Biochemist: The target is RutC, an aminoacrylate peracid reductase from Pseudomonadota, and the binder is a nanobody.

Target sequence: MNAITRIESNPKLSRAVVHNGVAWFSGIVATDWSEDIAGQTRQVLARLDELLEGVGSNRSRILSAQIWMKDMVADFDRINEVWSQWFTPGETPARATSQVTFDEADIRLELIVVAAVKA

Starting nanobody: QVQLVESGGGLVQAGDSLRVSCAGSGFTGPPFRMGWFRQAPGKEREFVASIGVFGGEKYADSVRGRFTISRDNAESMMYLQMNSLKPEDTAVYYCAASGWGGGSRPSPGGYAYWGQGTQVTVSS

Where does it sit?

Structural biologist: Against the target's strand and loop from Thr5 to Arg15, the helix from Arg47 to Val55, and a patch including Asp103 and Ile107. Numbering is sequential along each chain, with no antibody scheme. All structures and outcomes here are computed predictions, not binding measurements.

Biochemist: What happens with isoleucine in place of the nanobody's Phe32, in CDR1?

Structural biologist: Phe32 packs against target Ile7, Glu8, Arg15, Phe25, Leu51, Gly54 and Val55, and hydrogen-bonds to Glu8 through its backbone. The variant is predicted to bind more tightly and becomes the current lead. Isoleucine keeps these contacts except Arg15 and Phe25, so a smaller hydrophobic group may fit more comfortably between strand and helix.

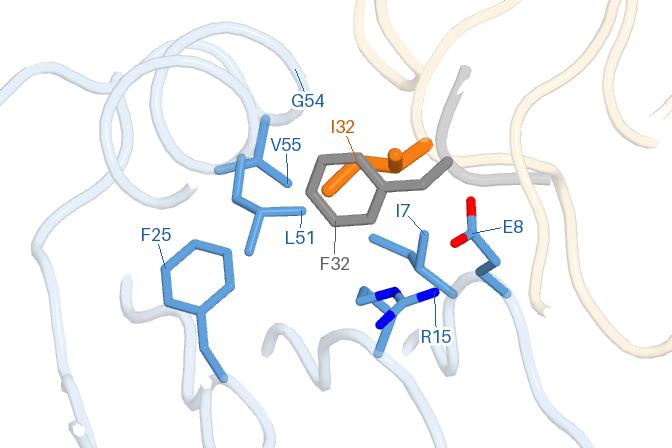
Isoleucine (orange) in place of Phe32 (gray), with target residues including Ile7, Leu51 and Val55 in blue. The close-ups each come from a single predicted structure, whose polar contacts are dashed; the text goes by what most predictions agree on, which may be fewer bonds.

Biochemist: And threonine in place of Ser98 with tyrosine in place of Arg105, both in CDR3?

Structural biologist: Ser98 hydrogen-bonds to target Glu8, while Arg105 has no stable partner in this lead. Predicted affinity decreases. Threonine keeps the bond, and tyrosine adds packing on target Val29, Asp103, Glu104 and Ile107 plus a hydrogen bond to Asp103. These contacts don't explain the drop.

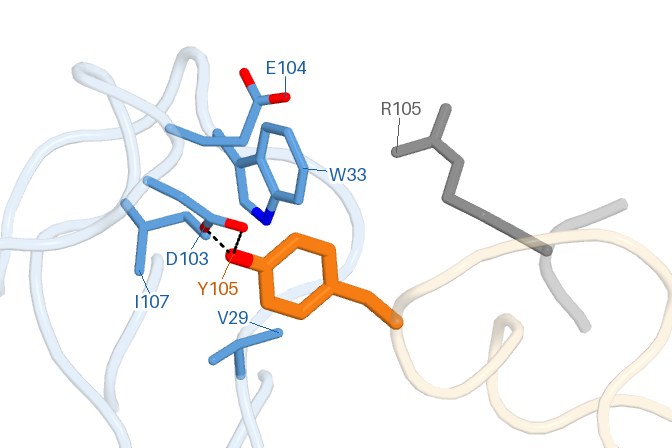
Tyrosine in place of Arg105 near target Val29, Asp103 and Ile107, with the old binder overlaid on the new pose.

Biochemist: What about serine in place of Thr28, glutamate in place of Pro30 and leucine in place of Gly110?

Structural biologist: In CDR1, Thr28 packs and pairs backbones with target Ser9, while Pro30 packs on Ile7 and pairs with Glu8. Gly110 in CDR3 grazes target Arg47. This variant ranks lower. Ser28 keeps its contacts, Leu110 makes little contact, and Glu30 gains a backbone bond to target Arg6. However, binder positions 30, 53 and 54 all lose target Ile7, a plausible cost.

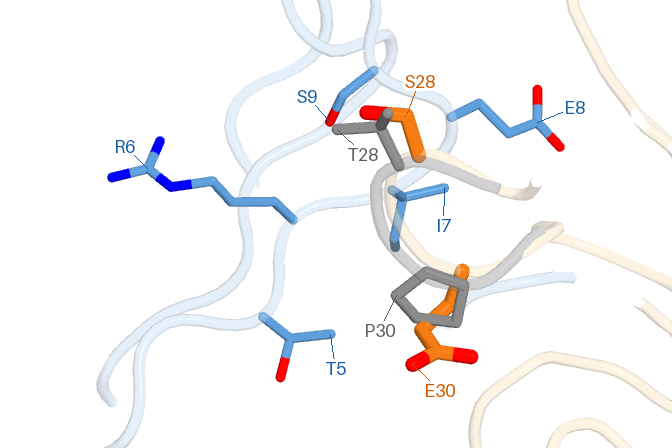
Glutamate in place of Pro30 and serine in place of Thr28, along target Thr5 to Ser9.

Biochemist: Suppose we have alanine in place of Pro30 and leucine in place of Arg105?

Structural biologist: Pro30 holds target Ile7 and Glu8, and Arg105 is unengaged. The pair is predicted to diminish binding. Ala30 adds a backbone bond to target Arg6, and Leu105 one to Glu50, but binder positions 30 and 54 again leave Ile7. Proline's ring may support that packing, though neither variant isolates it.

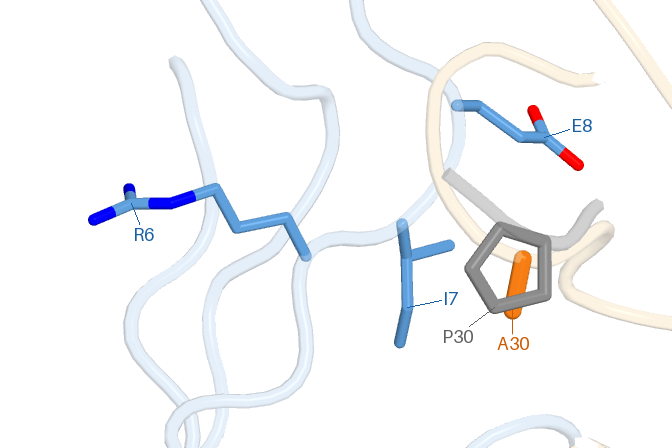
Alanine in place of Pro30, beside target Arg6, Ile7 and Glu8.

Biochemist: How does CDR3 take aspartate in place of Trp100 and alanine in place of Gly109?

Structural biologist: Trp100 lies against target Glu8, Asn10, Leu13 and Arg15 and hydrogen-bonds to the Glu8 backbone; Gly109 just brushes Glu50. The variant is predicted to bind more weakly. Asp100 makes only a salt bridge to target Arg15, and Ala109 has no lasting contact. One charge pair probably cannot replace the broad ring.

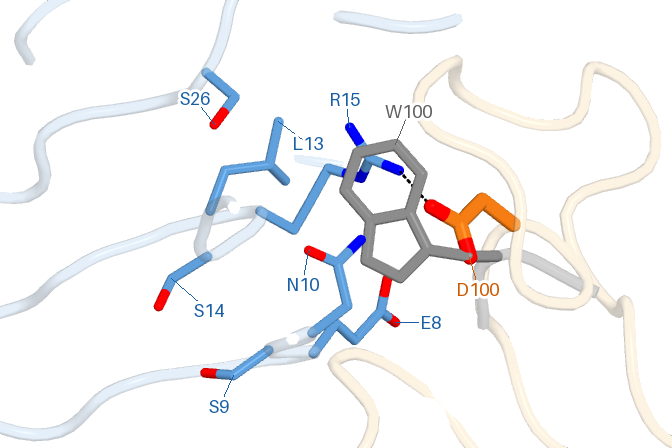
Aspartate in place of Trp100, near target Glu8, Leu13 and Arg15.

Biochemist: What of leucine in place of Ile32 and leucine in place of Trp100?

Structural biologist: Ile32 sits between the target's strand and helix, and Trp100 covers its loop. Predicted affinity decreases. Leu32 loses packing on target Glu8 and Val55. Leu100 still covers the loop but cannot donate tryptophan's side-chain hydrogen bond. Either edit could be responsible.

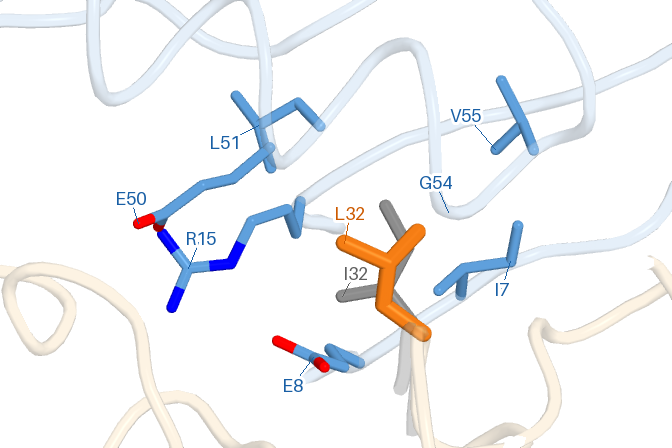
Leucine in place of Ile32, among target Ile7, Leu51, Gly54 and Val55.

Biochemist: And serine in place of Gly29, in CDR1?

Structural biologist: Gly29 scarcely reaches target Arg6 and Glu8. The variant ranks about level, so the current lead stays. Serine hydrogen-bonds to target Ser9 and the backbones of Glu8 and Ser9, but the binder's Thr28 lets go of Ser9. Gain and loss may cancel.

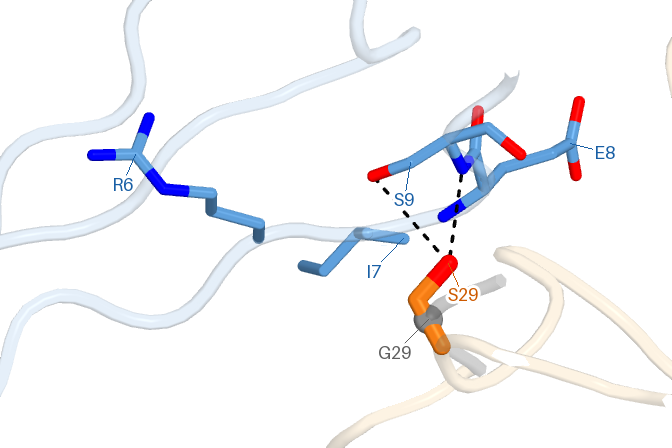
Serine in place of Gly29, beside target Arg6 to Ser9.

Biochemist: How about isoleucine in place of Thr28 with alanine in place of Gly52?

Structural biologist: Thr28 holds target Ser9, and Gly52 in CDR2 lightly touches target Gly54. Predicted affinity is essentially unchanged, and neither edit is kept. Ile28 extends to target Asn10 and Ala52 packs on Gly54, but the binder's Val53 and Lys58 lose helix contacts, perhaps offsetting that.

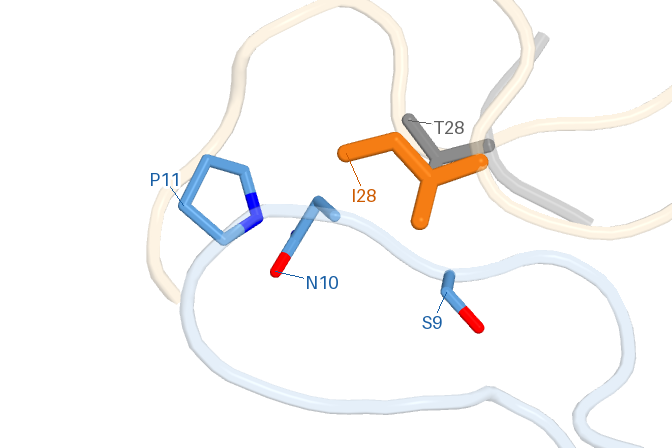
Isoleucine in place of Thr28, near target Ser9, Asn10 and Pro11.

Biochemist: What does phenylalanine in place of Arg33 do?

Structural biologist: This CDR1 arginine forms a salt bridge with target Glu53. The edit is predicted to diminish binding. The ring packs on target Glu50 and Gly54, but the pose shifts: binder Arg105 takes over Glu53, and Trp100 stops packing on target Glu8. The rearrangement may matter more than the lost bridge itself.

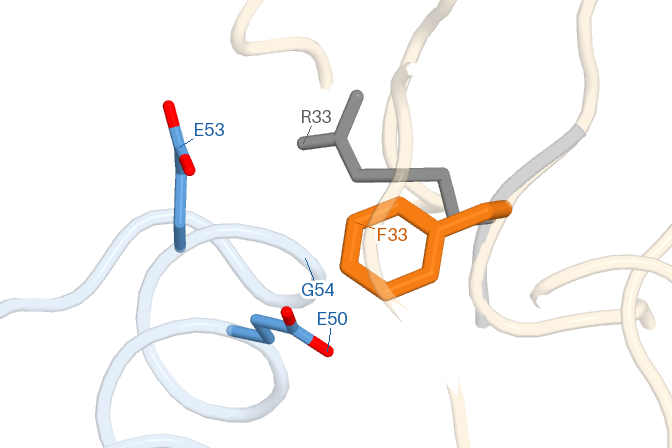
Phenylalanine in place of Arg33, by target Glu50, Glu53 and Gly54.

Biochemist: And lysine in place of Arg33 with arginine in place of Phe54?

Structural biologist: Arg33 pairs with target Glu53, while Phe54 in CDR2 rests on target Thr5, Ile7, Val18 and Val55. The ranking is about the same, so the lead stands. Lys33 loses the bridge. Arg54 packs on target Val55 and Val117 and hydrogen-bonds to the backbones of Gly54, Val55 and Lys118, which may compensate.

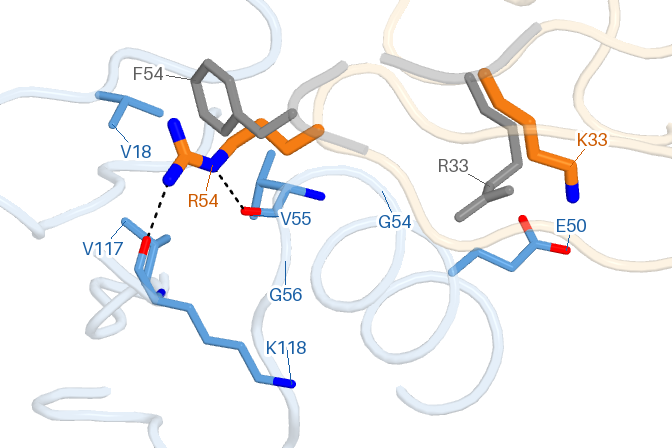
Arginine in place of Phe54 and lysine in place of Arg33, with target Glu50, Val55, Val117 and Lys118.

Biochemist: What if isoleucine in place of Thr28 comes with serine in place of Gly29?

Structural biologist: Thr28 holds target Ser9, and Gly29 makes only glancing contact. Together the edits are predicted to boost binding, and both enter the current lead. Ile28 gives up its backbone bond but packs along target Ser9, Asn10 and Pro11, while Ser29 bonds to Ser9 and the backbones of Arg6, Glu8 and Ser9. Neither helped in its earlier variant, so they seem complementary, one supplying packing and the other hydrogen bonds.

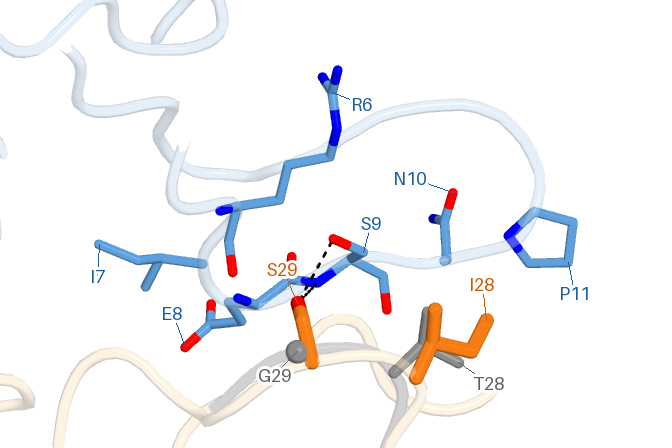
Serine in place of Gly29 and isoleucine in place of Thr28, along target Arg6 to Pro11.

Biochemist: What about serine in place of Val53, in CDR2?

Structural biologist: Val53 packs on target Ile7 and Val55 and pairs backbones with Gly54. The variant ranks lower. Serine keeps Ile7 and adds a bond to the Gly54 backbone, but loses Val55. A hydroxyl probably suits these hydrophobic neighbours less well.

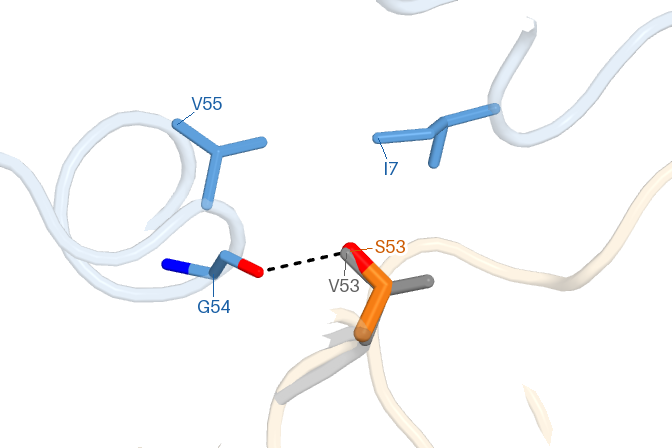
Serine in place of Val53, near target Ile7, Gly54 and Val55.

Biochemist: Take methionine in place of Ile32, alanine in place of Gly52 and tyrosine in place of Arg105. How does that fare?

Structural biologist: Ile32 nestles between strand and helix, Gly52 skims target Gly54, and Arg105 in this lead bridges to target Asp103. Predicted affinity increases, making this the current lead. Met32 retains target Ile7, Leu51, Gly54 and Val55, and Ala52 packs on Gly54. Tyr105 packs on target Val29 and Ile107 and hydrogen-bonds to Asp103. Added packing may outweigh helix contacts lost by binder Val53 and Lys58, but no single edit earns the credit: Ala52 and Tyr105 each appeared earlier without a gain.

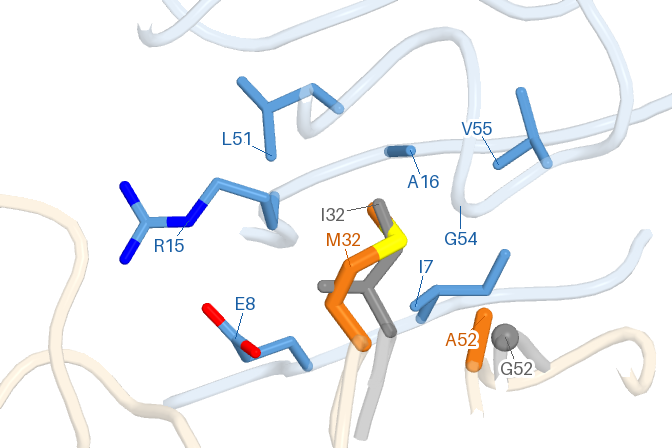
Methionine in place of Ile32 and alanine in place of Gly52, with target Ile7, Leu51, Gly54 and Val55.

Biochemist: And asparagine in place of Ala52?

Structural biologist: Ala52 rests on target Gly54. The variant is predicted to bind far more weakly. Asparagine keeps that contact and adds a bond to the target's Glu53 backbone, so the contacts alone don't explain it. A larger, polar group may be hard to accommodate so close to the helix.

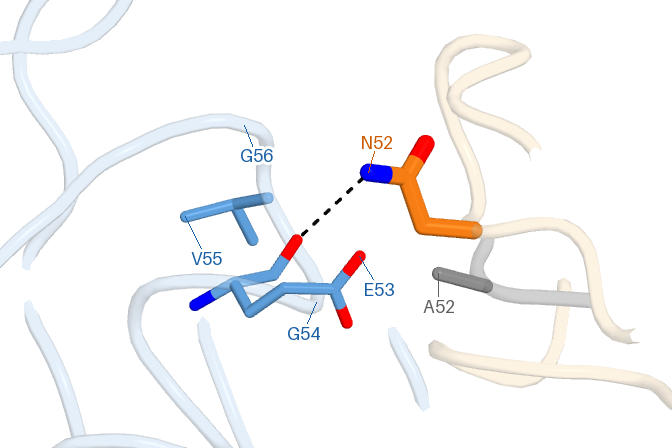
Asparagine in place of Ala52, beside target Glu53 to Gly56.

Biochemist: What about phenylalanine in place of Arg33, valine in place of Gly56 and glutamate in place of Gly109?

Structural biologist: Arg33 now only grazes target Glu8 and Glu53, Gly56 in CDR2 has no regular partner, and Gly109 brushes target Arg47 and Glu50. Predicted affinity holds roughly steady, and the lead is retained. Phe33 packs on target Glu50 and Gly54, Val56 on Glu53, and Glu109 on nothing consistently. The new packing apparently adds little.

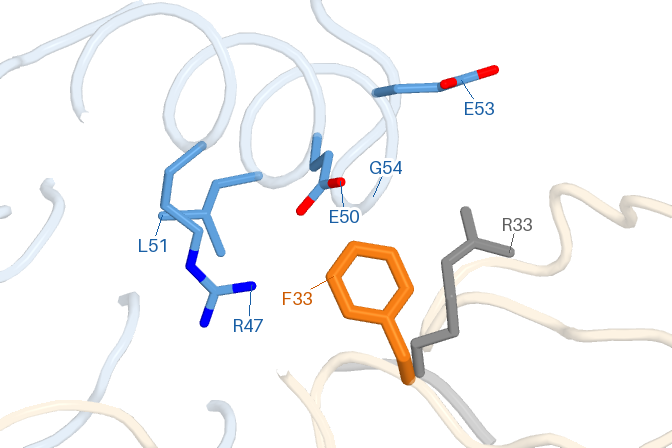
Phenylalanine in place of Arg33, near target Arg47, Glu50, Glu53 and Gly54.

Biochemist: And just phenylalanine in place of Arg33 with valine in place of Gly56?

Structural biologist: Both old residues are largely out of contact. This variant also ranks alongside the current lead without replacing it. The same packing appears, so Glu109 seems to make little difference. Phe33 may be tolerated here because this lead's arginine is already loosely engaged, though Val56 could be compensating.

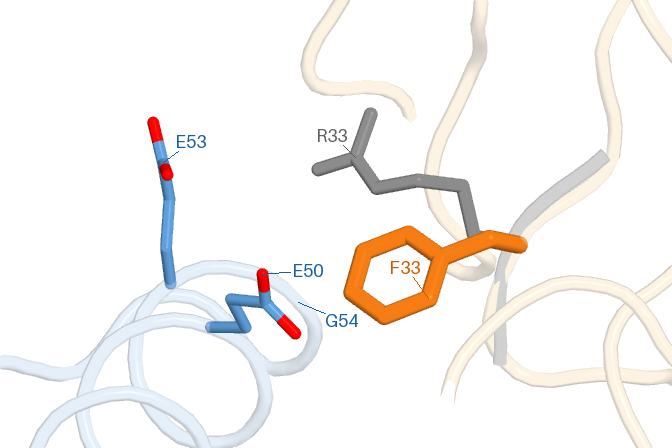
Phenylalanine in place of Arg33, against target Glu50, Glu53 and Gly54.

Biochemist: Which design comes out best overall?

Structural biologist: The one carrying Ile28, Ser29, Met32, Ala52 and Tyr105. It ranks far higher than the start, and its interface is predicted with confidence.

Final nanobody: QVQLVESGGGLVQAGDSLRVSCAGSGFISPPMRMGWFRQAPGKEREFVASIAVFGGEKYADSVRGRFTISRDNAESMMYLQMNSLKPEDTAVYYCAASGWGGGSYPSPGGYAYWGQGTQVTVSS

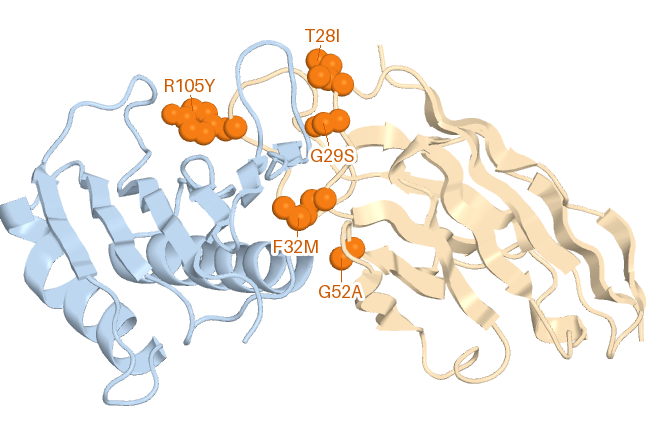
The final complex, with the target pale blue, the binder pale orange and side chains that differ from the start as orange spheres.

Biochemist: So what does this target want from a binder?

Structural biologist: The predictions favor hydrophobic cover around target Ile7, Leu51 and Val55, with isoleucine or methionine at binder position 32 and valine at 53. Phe54 adds to it, though arginine was tolerated there alongside Lys33. Position 52, facing target Gly54, appears to need glycine or alanine.

Along the target's Arg6 to Arg15 stretch, they favor the binder's Ile28 and Ser29 together, with Pro30 and Trp100 retained and Ser98 bonding to target Glu8. Binder Lys58 pairs with target Glu53, and Tyr105 suits the patch around target Ile107, at least alongside Met32 and Ala52.

They argue against asparagine at binder position 52, serine at 53, and phenylalanine at 33 where it shifts the pose. Every variant replacing Pro30 or Trp100 also ranks lower, though always with other edits present. Above all, avoid trading close packing for an extra hydrogen bond or salt bridge on the assumption that it will raise predicted affinity.